# Reshaping a minibinder's interface with PilT

The starting design is a helical minibinder of 65 residues, set against the twitching motility protein PilT from Clostridia. All structures here are predictions, and every change in binding is calculated from them rather than measured.

Target sequence: MIKVFYGRKGMGKTKQMLENANNIVNSSSGNVVYIDDSSELSIKLSHKIRFVNILDYPVFGSEAFLGFLCGVASQNYDIETIFIDGLTYIIHQSPESLKEFFDGLEKIAEKNNVHFYISINGDETAIPEFIKKYV

Starting binder sequence: MPLLTEEQRVYRMLTIEGMLEMGAPEASVRAFFRSILPRVPPSLRESYRRRFERRLRRARARRAQ

Computed backbone of the complex, before any changes:
Amino acid sequence: MIKVFYGRKGMGKTKQMLENANNIVNSSSGNVVYIDDSSELSIKLSHKIRFVNILDYPVFGSEAFLGFLCGVASQNYDIETIFIDGLTYIIHQSPESLKEFFDGLEKIAEKNNVHFYISINGDETAIPEFIKKYV
Amino acid sequence: MPLLTEEQRVYRMLTIEGMLEMGAPEASVRAFFRSILPRVPPSLRESYRRRFERRLRRARARRAQ
């Protein structure tokens, strides 16, 4: 399962991400990973969630970030859910250029039985067609 | 530009393996490797490059099957 929160900055996407992460980790037997480019949110997350500051592992583009996600999931088969906060800031790509990223993400999700929650900053009135099915 | 810790170097190699598993073009994998090599301590760069080349050879062999 892939779920996207799409909208402009300040529209409550991060709040929804944090609430879902804290709820899932409390009701889930699997591990939860939360990926962000800032450590400021870690204090709002349950200590049961593995927080990853992506700046410790800088990536550029879809292929490198998919490689990172694939490596993480393969090393820890108990991961049930991965949260990715601010996707376009992590991979330095616009929403319109993310078709291959989502195609690869579906492969990772199916192979490893992992759920993805993703936030994307963008104009909610102009969501790319290939992203709409995840919103 | 800070040098990578041992843990960071391990995760960078895992990222390379993941890129290869996902079918990333060899050129993309090499570009990623070039971006990280200057951050590897100089004394470890040759061994790190050999590990990278070994991963590429293995991926090529798997793709040829």
């Amino acid at each position: 399962m892939i779920k996207v929160f799409y909208g402009r900055k300040g529209m409550g996407k991060t709040k929804q991400m944090l609430e879902n992460a804290n709820n899932i980790v409390n009701s889930s037997s699997g591990n939860v990973v939360y990926i962000d480019d800032s450590s400021e949110l870690s204090i709002k997350l349950s200590h049961k969630i593995r927080f990853v500051n992506i700046l410790d592992y800088p990536v550029f583009g879809s292929e490198a970030f998919l490689g990172f996600l694939c490596g993480v999931a393969s090393q820890n088969y108990d991961i049930e859910t991965i949260f990715i906060d601010g996707l376009t800031y992590i991979i330095h790509q616009s929403p319109e250029s993310l078709k291959e990223f989502f195609d690869g993400l579906e492969k990772i999700a199916e192979k490893n039985n992992v759920h993805f929650y993703i936030s994307i900053n963008g104009d909610e009135t102009a969501i790319p067609e290939f992203i709409k099915k995840y919103v | 530009m800070p040098l990578l810790t041992e843990e960071q170097r391990v995760y960078r190699m895992l990222t390379i393996e993941g890129m290869l598993e996902m079918g990333a073009p060899e050129a993309s994998v090499r570009a990623f490797f070039r971006s990280i090599l200057p951050r590897v301590p100089p004394s470890l760069r040759e061994s790190y490059r050999r590990r990278f080349e070994r991963r590429l050879r293995r991926a090529r062999a798997r793709r040829a099957q």

The binder's first helix supplies most of the contacts. Its Q8, Y11 and R12 meet the target around D56, Y57 and P58, with Y11 also hydrogen bonding to target R50. Further along, T15, M19 and M22 lie against the target helix that includes E63 through C70, and E21 forms a salt bridge with target K111. The binder's loop residue A24 and second-helix residues S28 and F32 cover target E63 and A64.

## The first helix and its neighbors

The first variant is R12M/T15I. Binder R12 lies against target Y57 and P58 and hydrogen bonds to their backbone, while T15 rests on target G67 and F68.

The modelled interface improves, and both replacements are carried forward. M12 only grazes target P58, but I15 reaches P58, V59, A64 and F68. Binder L14, F32 and I36 also gain contacts with target G71, F60 and P58, respectively. Isoleucine probably suits this nonpolar patch better than threonine, although the two replacements are not tested separately.

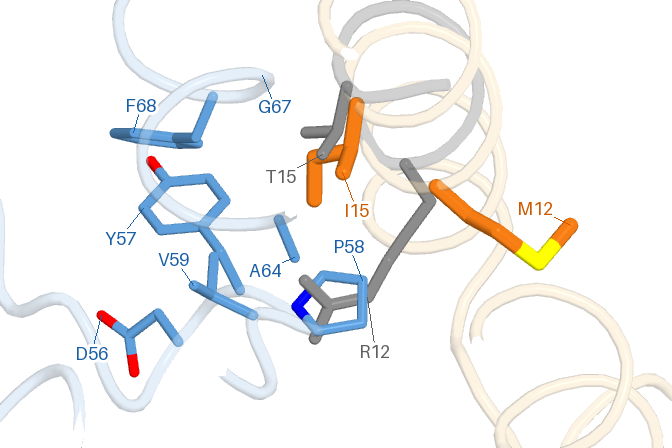
R12M/T15I near target Y57, P58, V59, A64 and F68, with old side chains in gray, new ones in orange and target residues in blue. Dashes in these pictures mark polar contacts in a single prediction; only those that persist from model to model count as bonds in the text.

S28D/R39L alters the second helix, where S28 hydrogen bonds to target E63 and R39 has no lasting partner. The pair is predicted to be harmful and is dropped. D28 puts a negative charge beside target E63, a likely source of repulsion. L39 stays unengaged, and binder F32 loses target F60.

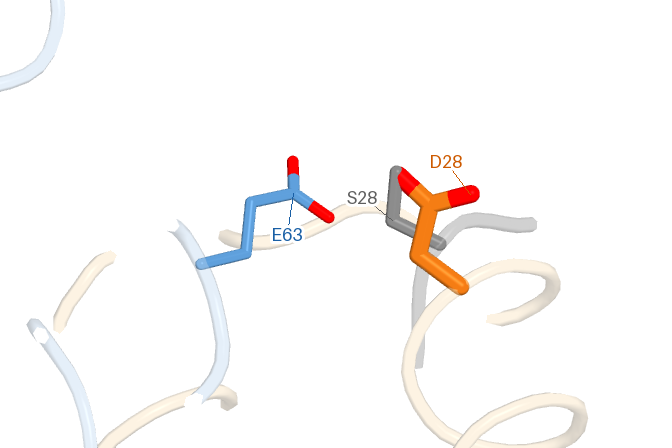
Binder S28D beside target E63.

In Y11I/R63A, the tyrosine being replaced leans on target Y57 and F68, whereas R63, in the binder's third helix, makes no consistent contact. This variant underperforms the best design so far in silico. I11 keeps both aromatic neighbors, but binder I15 loses target V59. A short, branched side chain may fill this space less well than a ring.

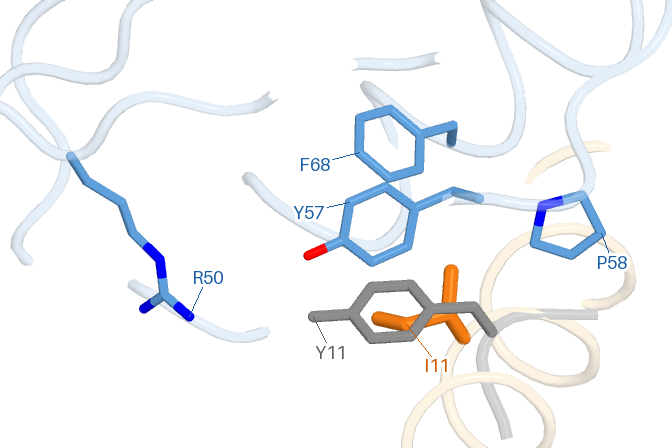
Binder Y11I with target R50, Y57, P58 and F68.

L4M/E21M replaces a loop leucine that brushes target P58 and the glutamate that touches target C70 and pairs with K111. The calculation strongly disfavors it. M21 still meets target C70 but cannot form the salt bridge, which is plausibly the main cost, and M4 finds no regular partner. Contacts also shift elsewhere, with binder I15 trading target P58 and V59 for Y57.

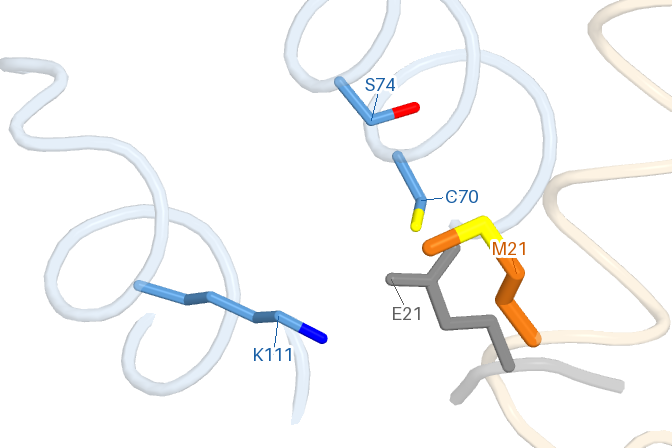
Binder E21M with target C70, S74 and K111.

## The face against the target's helices

Next comes Y11F/M22R. Binder Y11 contacts target Y57 and F68, and M22 nestles among target C70, G104, K107 and I108. The modelled interface deteriorates sharply, and the binder can no longer be placed reliably. Arginine would bring a positive charge into a largely nonpolar site beside target K107, though losing the tyrosine hydroxyl may matter too.

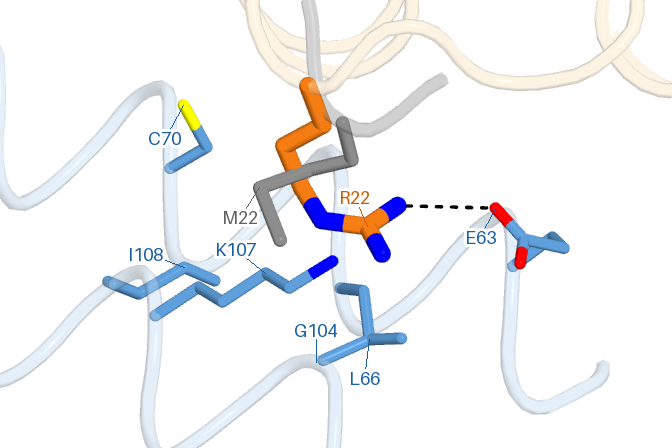
Binder M22R among target L66, C70, G104, K107 and I108.

I15Y/S28Y puts tyrosines in place of the isoleucine on target P58, V59, A64 and F68 and the serine bonded to target E63. This is expected to hurt binding greatly. No dependable arrangement of the complex emerges, so any explanation is tentative, but a ring may be too large for the space that I15 occupies.

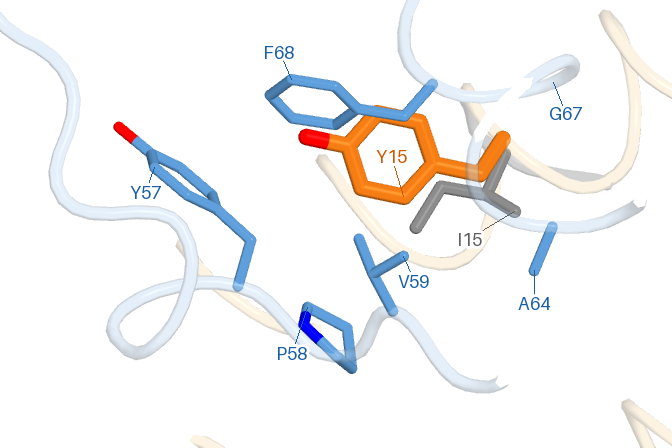
Binder I15Y, overlaid on the earlier design's pose, near target P58, V59, A64 and F68.

L14K/I15Y combines the same replacement of I15 with a lysine for L14, which lies on target G71 and Q75. It falls far behind the best design so far in silico, and its position on the target is uncertain. Crowding at position 15 is again a suspect, while lysine adds charge where leucine offers a nonpolar surface.

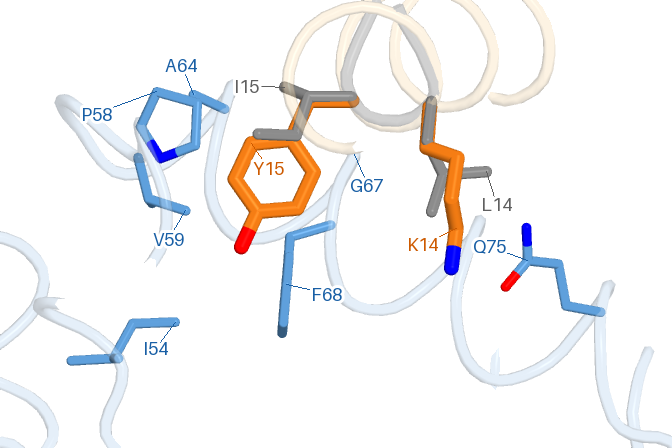
Binder L14K/I15Y, superimposed on the earlier design's pose, with target P58, A64, F68 and Q75.

E21R/F32R changes the salt-bridge partner of target K111 and the ring that covers target F60 and A64. The prediction is that this is very harmful, with no trustworthy docked structure. R21 would presumably repel target K111, and R32 would put a charge against a hydrophobic patch. Either could account for the result.

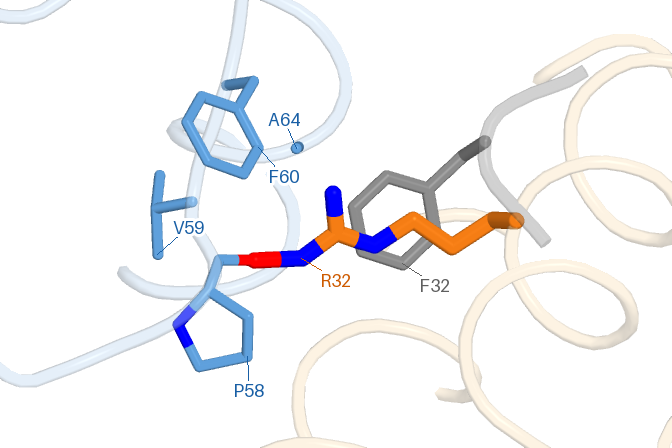
Binder F32R with target P58, V59, F60 and A64.

In G18F/F32V, a first-helix glycine that skims target G67 and C70 grows, while the phenylalanine on target F60 and A64 shrinks. The pair is heavily disfavored by the calculation, which settles on no clear binding mode. Glycine may let the two helices approach closely, so a ring could wedge them apart. Valine would also cover less of the target than F32 does.

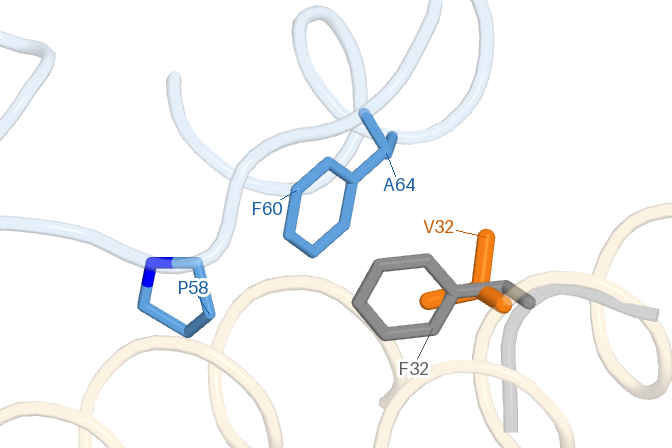
Binder F32V, placed on the earlier design's pose, beside target P58, F60 and A64.

L14F/I15H introduces rings at the leucine on target G71 and Q75 and at the isoleucine on the patch around target A64 and F68. The modelled interface deteriorates severely, leaving the new contacts unknown. Histidine is more polar than isoleucine and differently shaped, so it may fit poorly, as tyrosine seems to. The bulk of F14 could contribute.

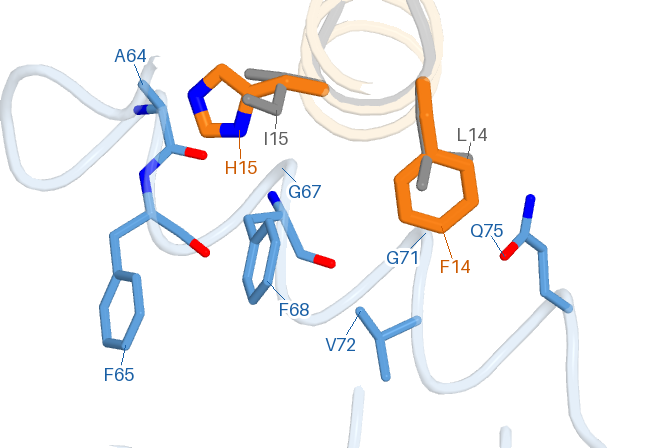
Binder L14F/I15H, overlaid on the earlier design's pose, with target A64, F68, G71 and Q75.

## Around target Y57 and the charged contacts

Y11M/M12L replaces the tyrosine against target Y57 and F68 and the methionine that grazes target P58. The change is expected to hurt. M11 retains the aromatic neighbors and adds target V72, while L12 has no stable contact. However, binder L14 loses target G71, and I15 loses target P58 and V59, suggesting that a local gain can come at the expense of nearby packing.

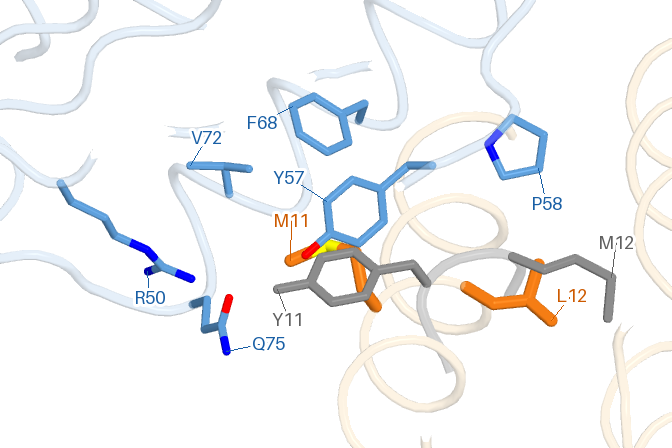
Binder Y11M/M12L near target Y57, P58, F68 and V72.

M12F/E21D enlarges the methionine near target P58 and shortens the glutamate that meets target C70 and K111. In silico, it underperforms by a wide margin. F12 still only brushes target P58, and D21 loses both the packing and the salt bridge, although binder L4 settles onto P58. Aspartate keeps the charge but apparently lacks the reach.

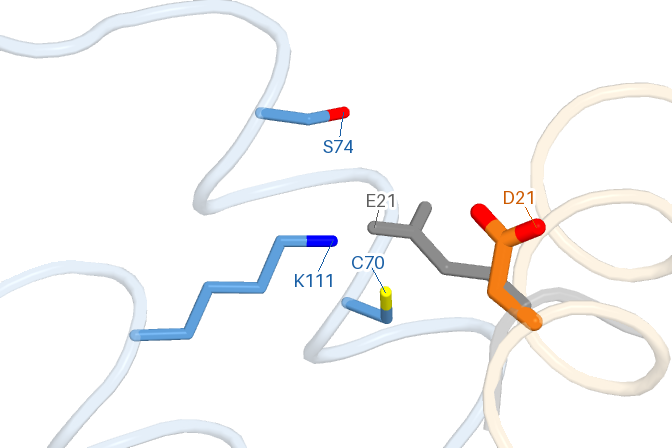
Binder E21D with target C70, S74 and K111.

S28K/R39Y revisits the serine bonded to target E63 and the unengaged R39. The calculation disfavors this variant. K28 forms a salt bridge with target E63 and Y39 makes no persistent contact, so the contacts do not explain the result. The best design so far still carries only R12M/T15I.

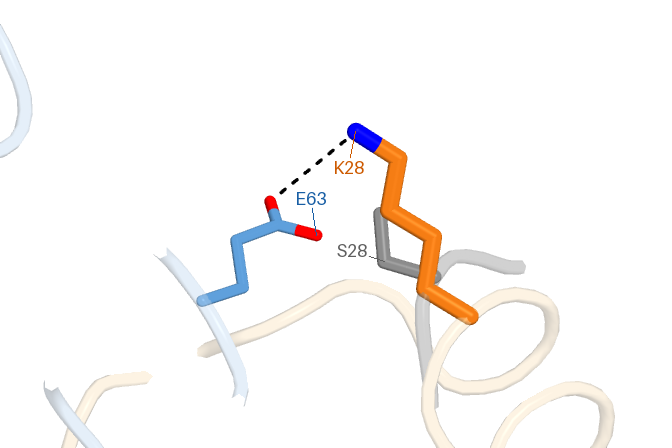
Binder S28K beside target E63.

## Target F68 and the loop around F60

L14M/S35R changes the leucine on target G71 and Q75, together with a second-helix serine that has no regular partner. The modelled interface improves greatly, and both replacements are kept. M14 preserves leucine's contacts and adds target F68, while R35 lies against target F60; binder I15 loses target V59. Flexible methionine probably reaches where leucine cannot, and arginine's long side chain can cover an aromatic ring. The share due to each is unknown.

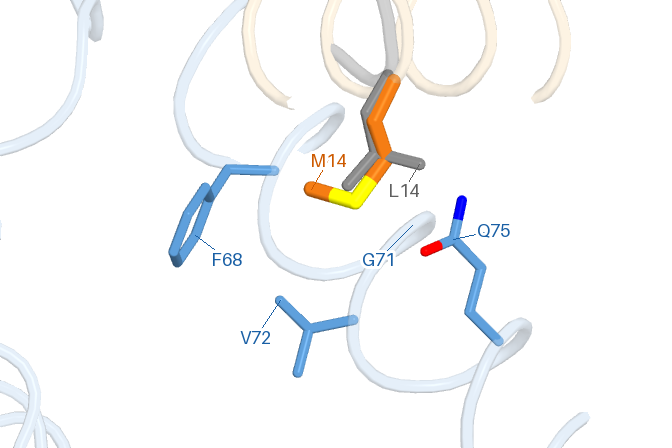
Binder L14M with target F68, G71, V72 and Q75.

Y11M/R35V starts from this new design, in which Y11 touches target Y57 and F68 and hydrogen bonds to R50, and R35 rests on target F60. It is predicted to be harmful. Both new residues keep their packing partners, but the hydrogen bond disappears and binder I36 loses target F60. Tyrosine's ring and hydroxyl, arginine's length, or both may be missed.

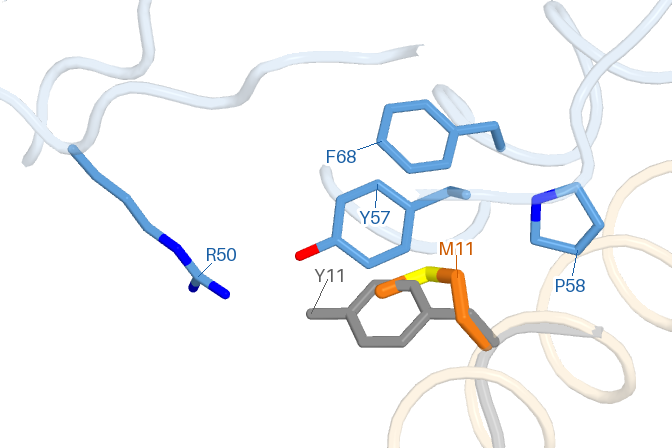
Binder Y11M with target R50, Y57, P58 and F68.

M14E/I36Y replaces the methionine on target F68, G71 and Q75 and the second-helix isoleucine on target P58 and F60. The calculation ranks it far below the best design so far. E14 hydrogen bonds to target Q75 but gives up the packing, probably because a carboxylate suits that surface poorly. Y36 touches only target P58, and binder F32 also loses target F60.

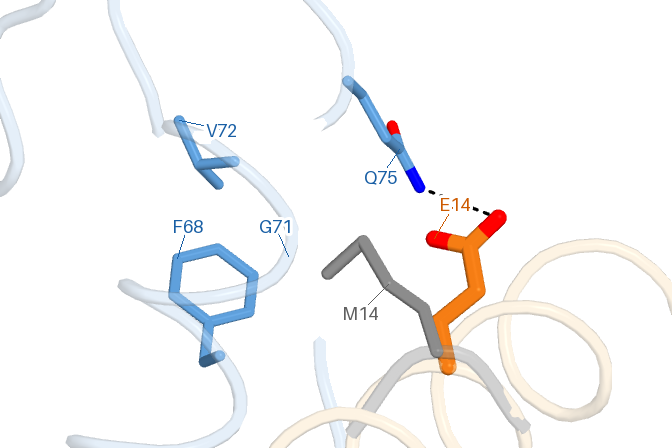
Binder M14E with target F68, G71, V72 and Q75.

A24I/I36Y pairs the same replacement of I36, on target P58 and F60, with one at loop residue A24, which now lacks a consistent contact. This combination is predicted to be helpful and is kept. I24 lies against target E63, and Y36 touches target P58 and hydrogen bonds to the backbone of V59, although both positions 32 and 36 lose target F60. The new contacts presumably outweigh that loss. Since Y36 is tolerated here, M14E looks like the main liability in the preceding variant.

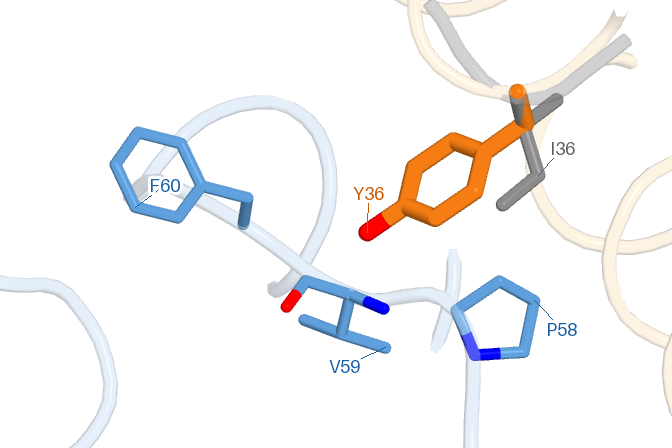
Binder I36Y with target P58, V59 and F60.

## The interface as a whole

The best design overall carries R12M/L14M/T15I/A24I/S35R/I36Y. It far outperforms the starting design in silico, and its interface is predicted with confidence.

Final binder sequence: MPLLTEEQRVYMMMIIEGMLEMGIPEASVRAFFRRYLPRVPPSLRESYRRRFERRLRRARARRAQ

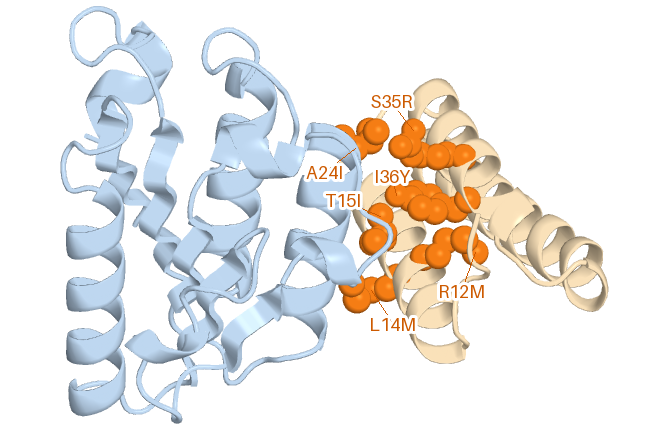
The whole final complex, with the target in pale blue, the binder in pale orange and side chains that differ from the start as orange spheres.

The predictions favor a binder with a closely fitted, mostly nonpolar first helix. Y11, M14 and I15 surround target F68, G18 leaves room for the target helix, M19 meets target E63 and A64, and M22 sits between target C70 and I108. Among polar contacts, they favor a glutamate at 21, long enough to reach target K111, and a serine at 28 beside target E63. The binder's loop and second helix extend the interface with hydrophobic I24 and F32, a long R35 against target F60, and a Y36 that bonds to the target's backbone.

The predictions disfavor variants with charge at binder positions 14, 22 or 32, rings at 15 or 18, a nonaromatic residue at 11, or a shorter, neutral or positive residue at 21. Because the replacements come in pairs, these preferences are inferences, best supported where different variants agree.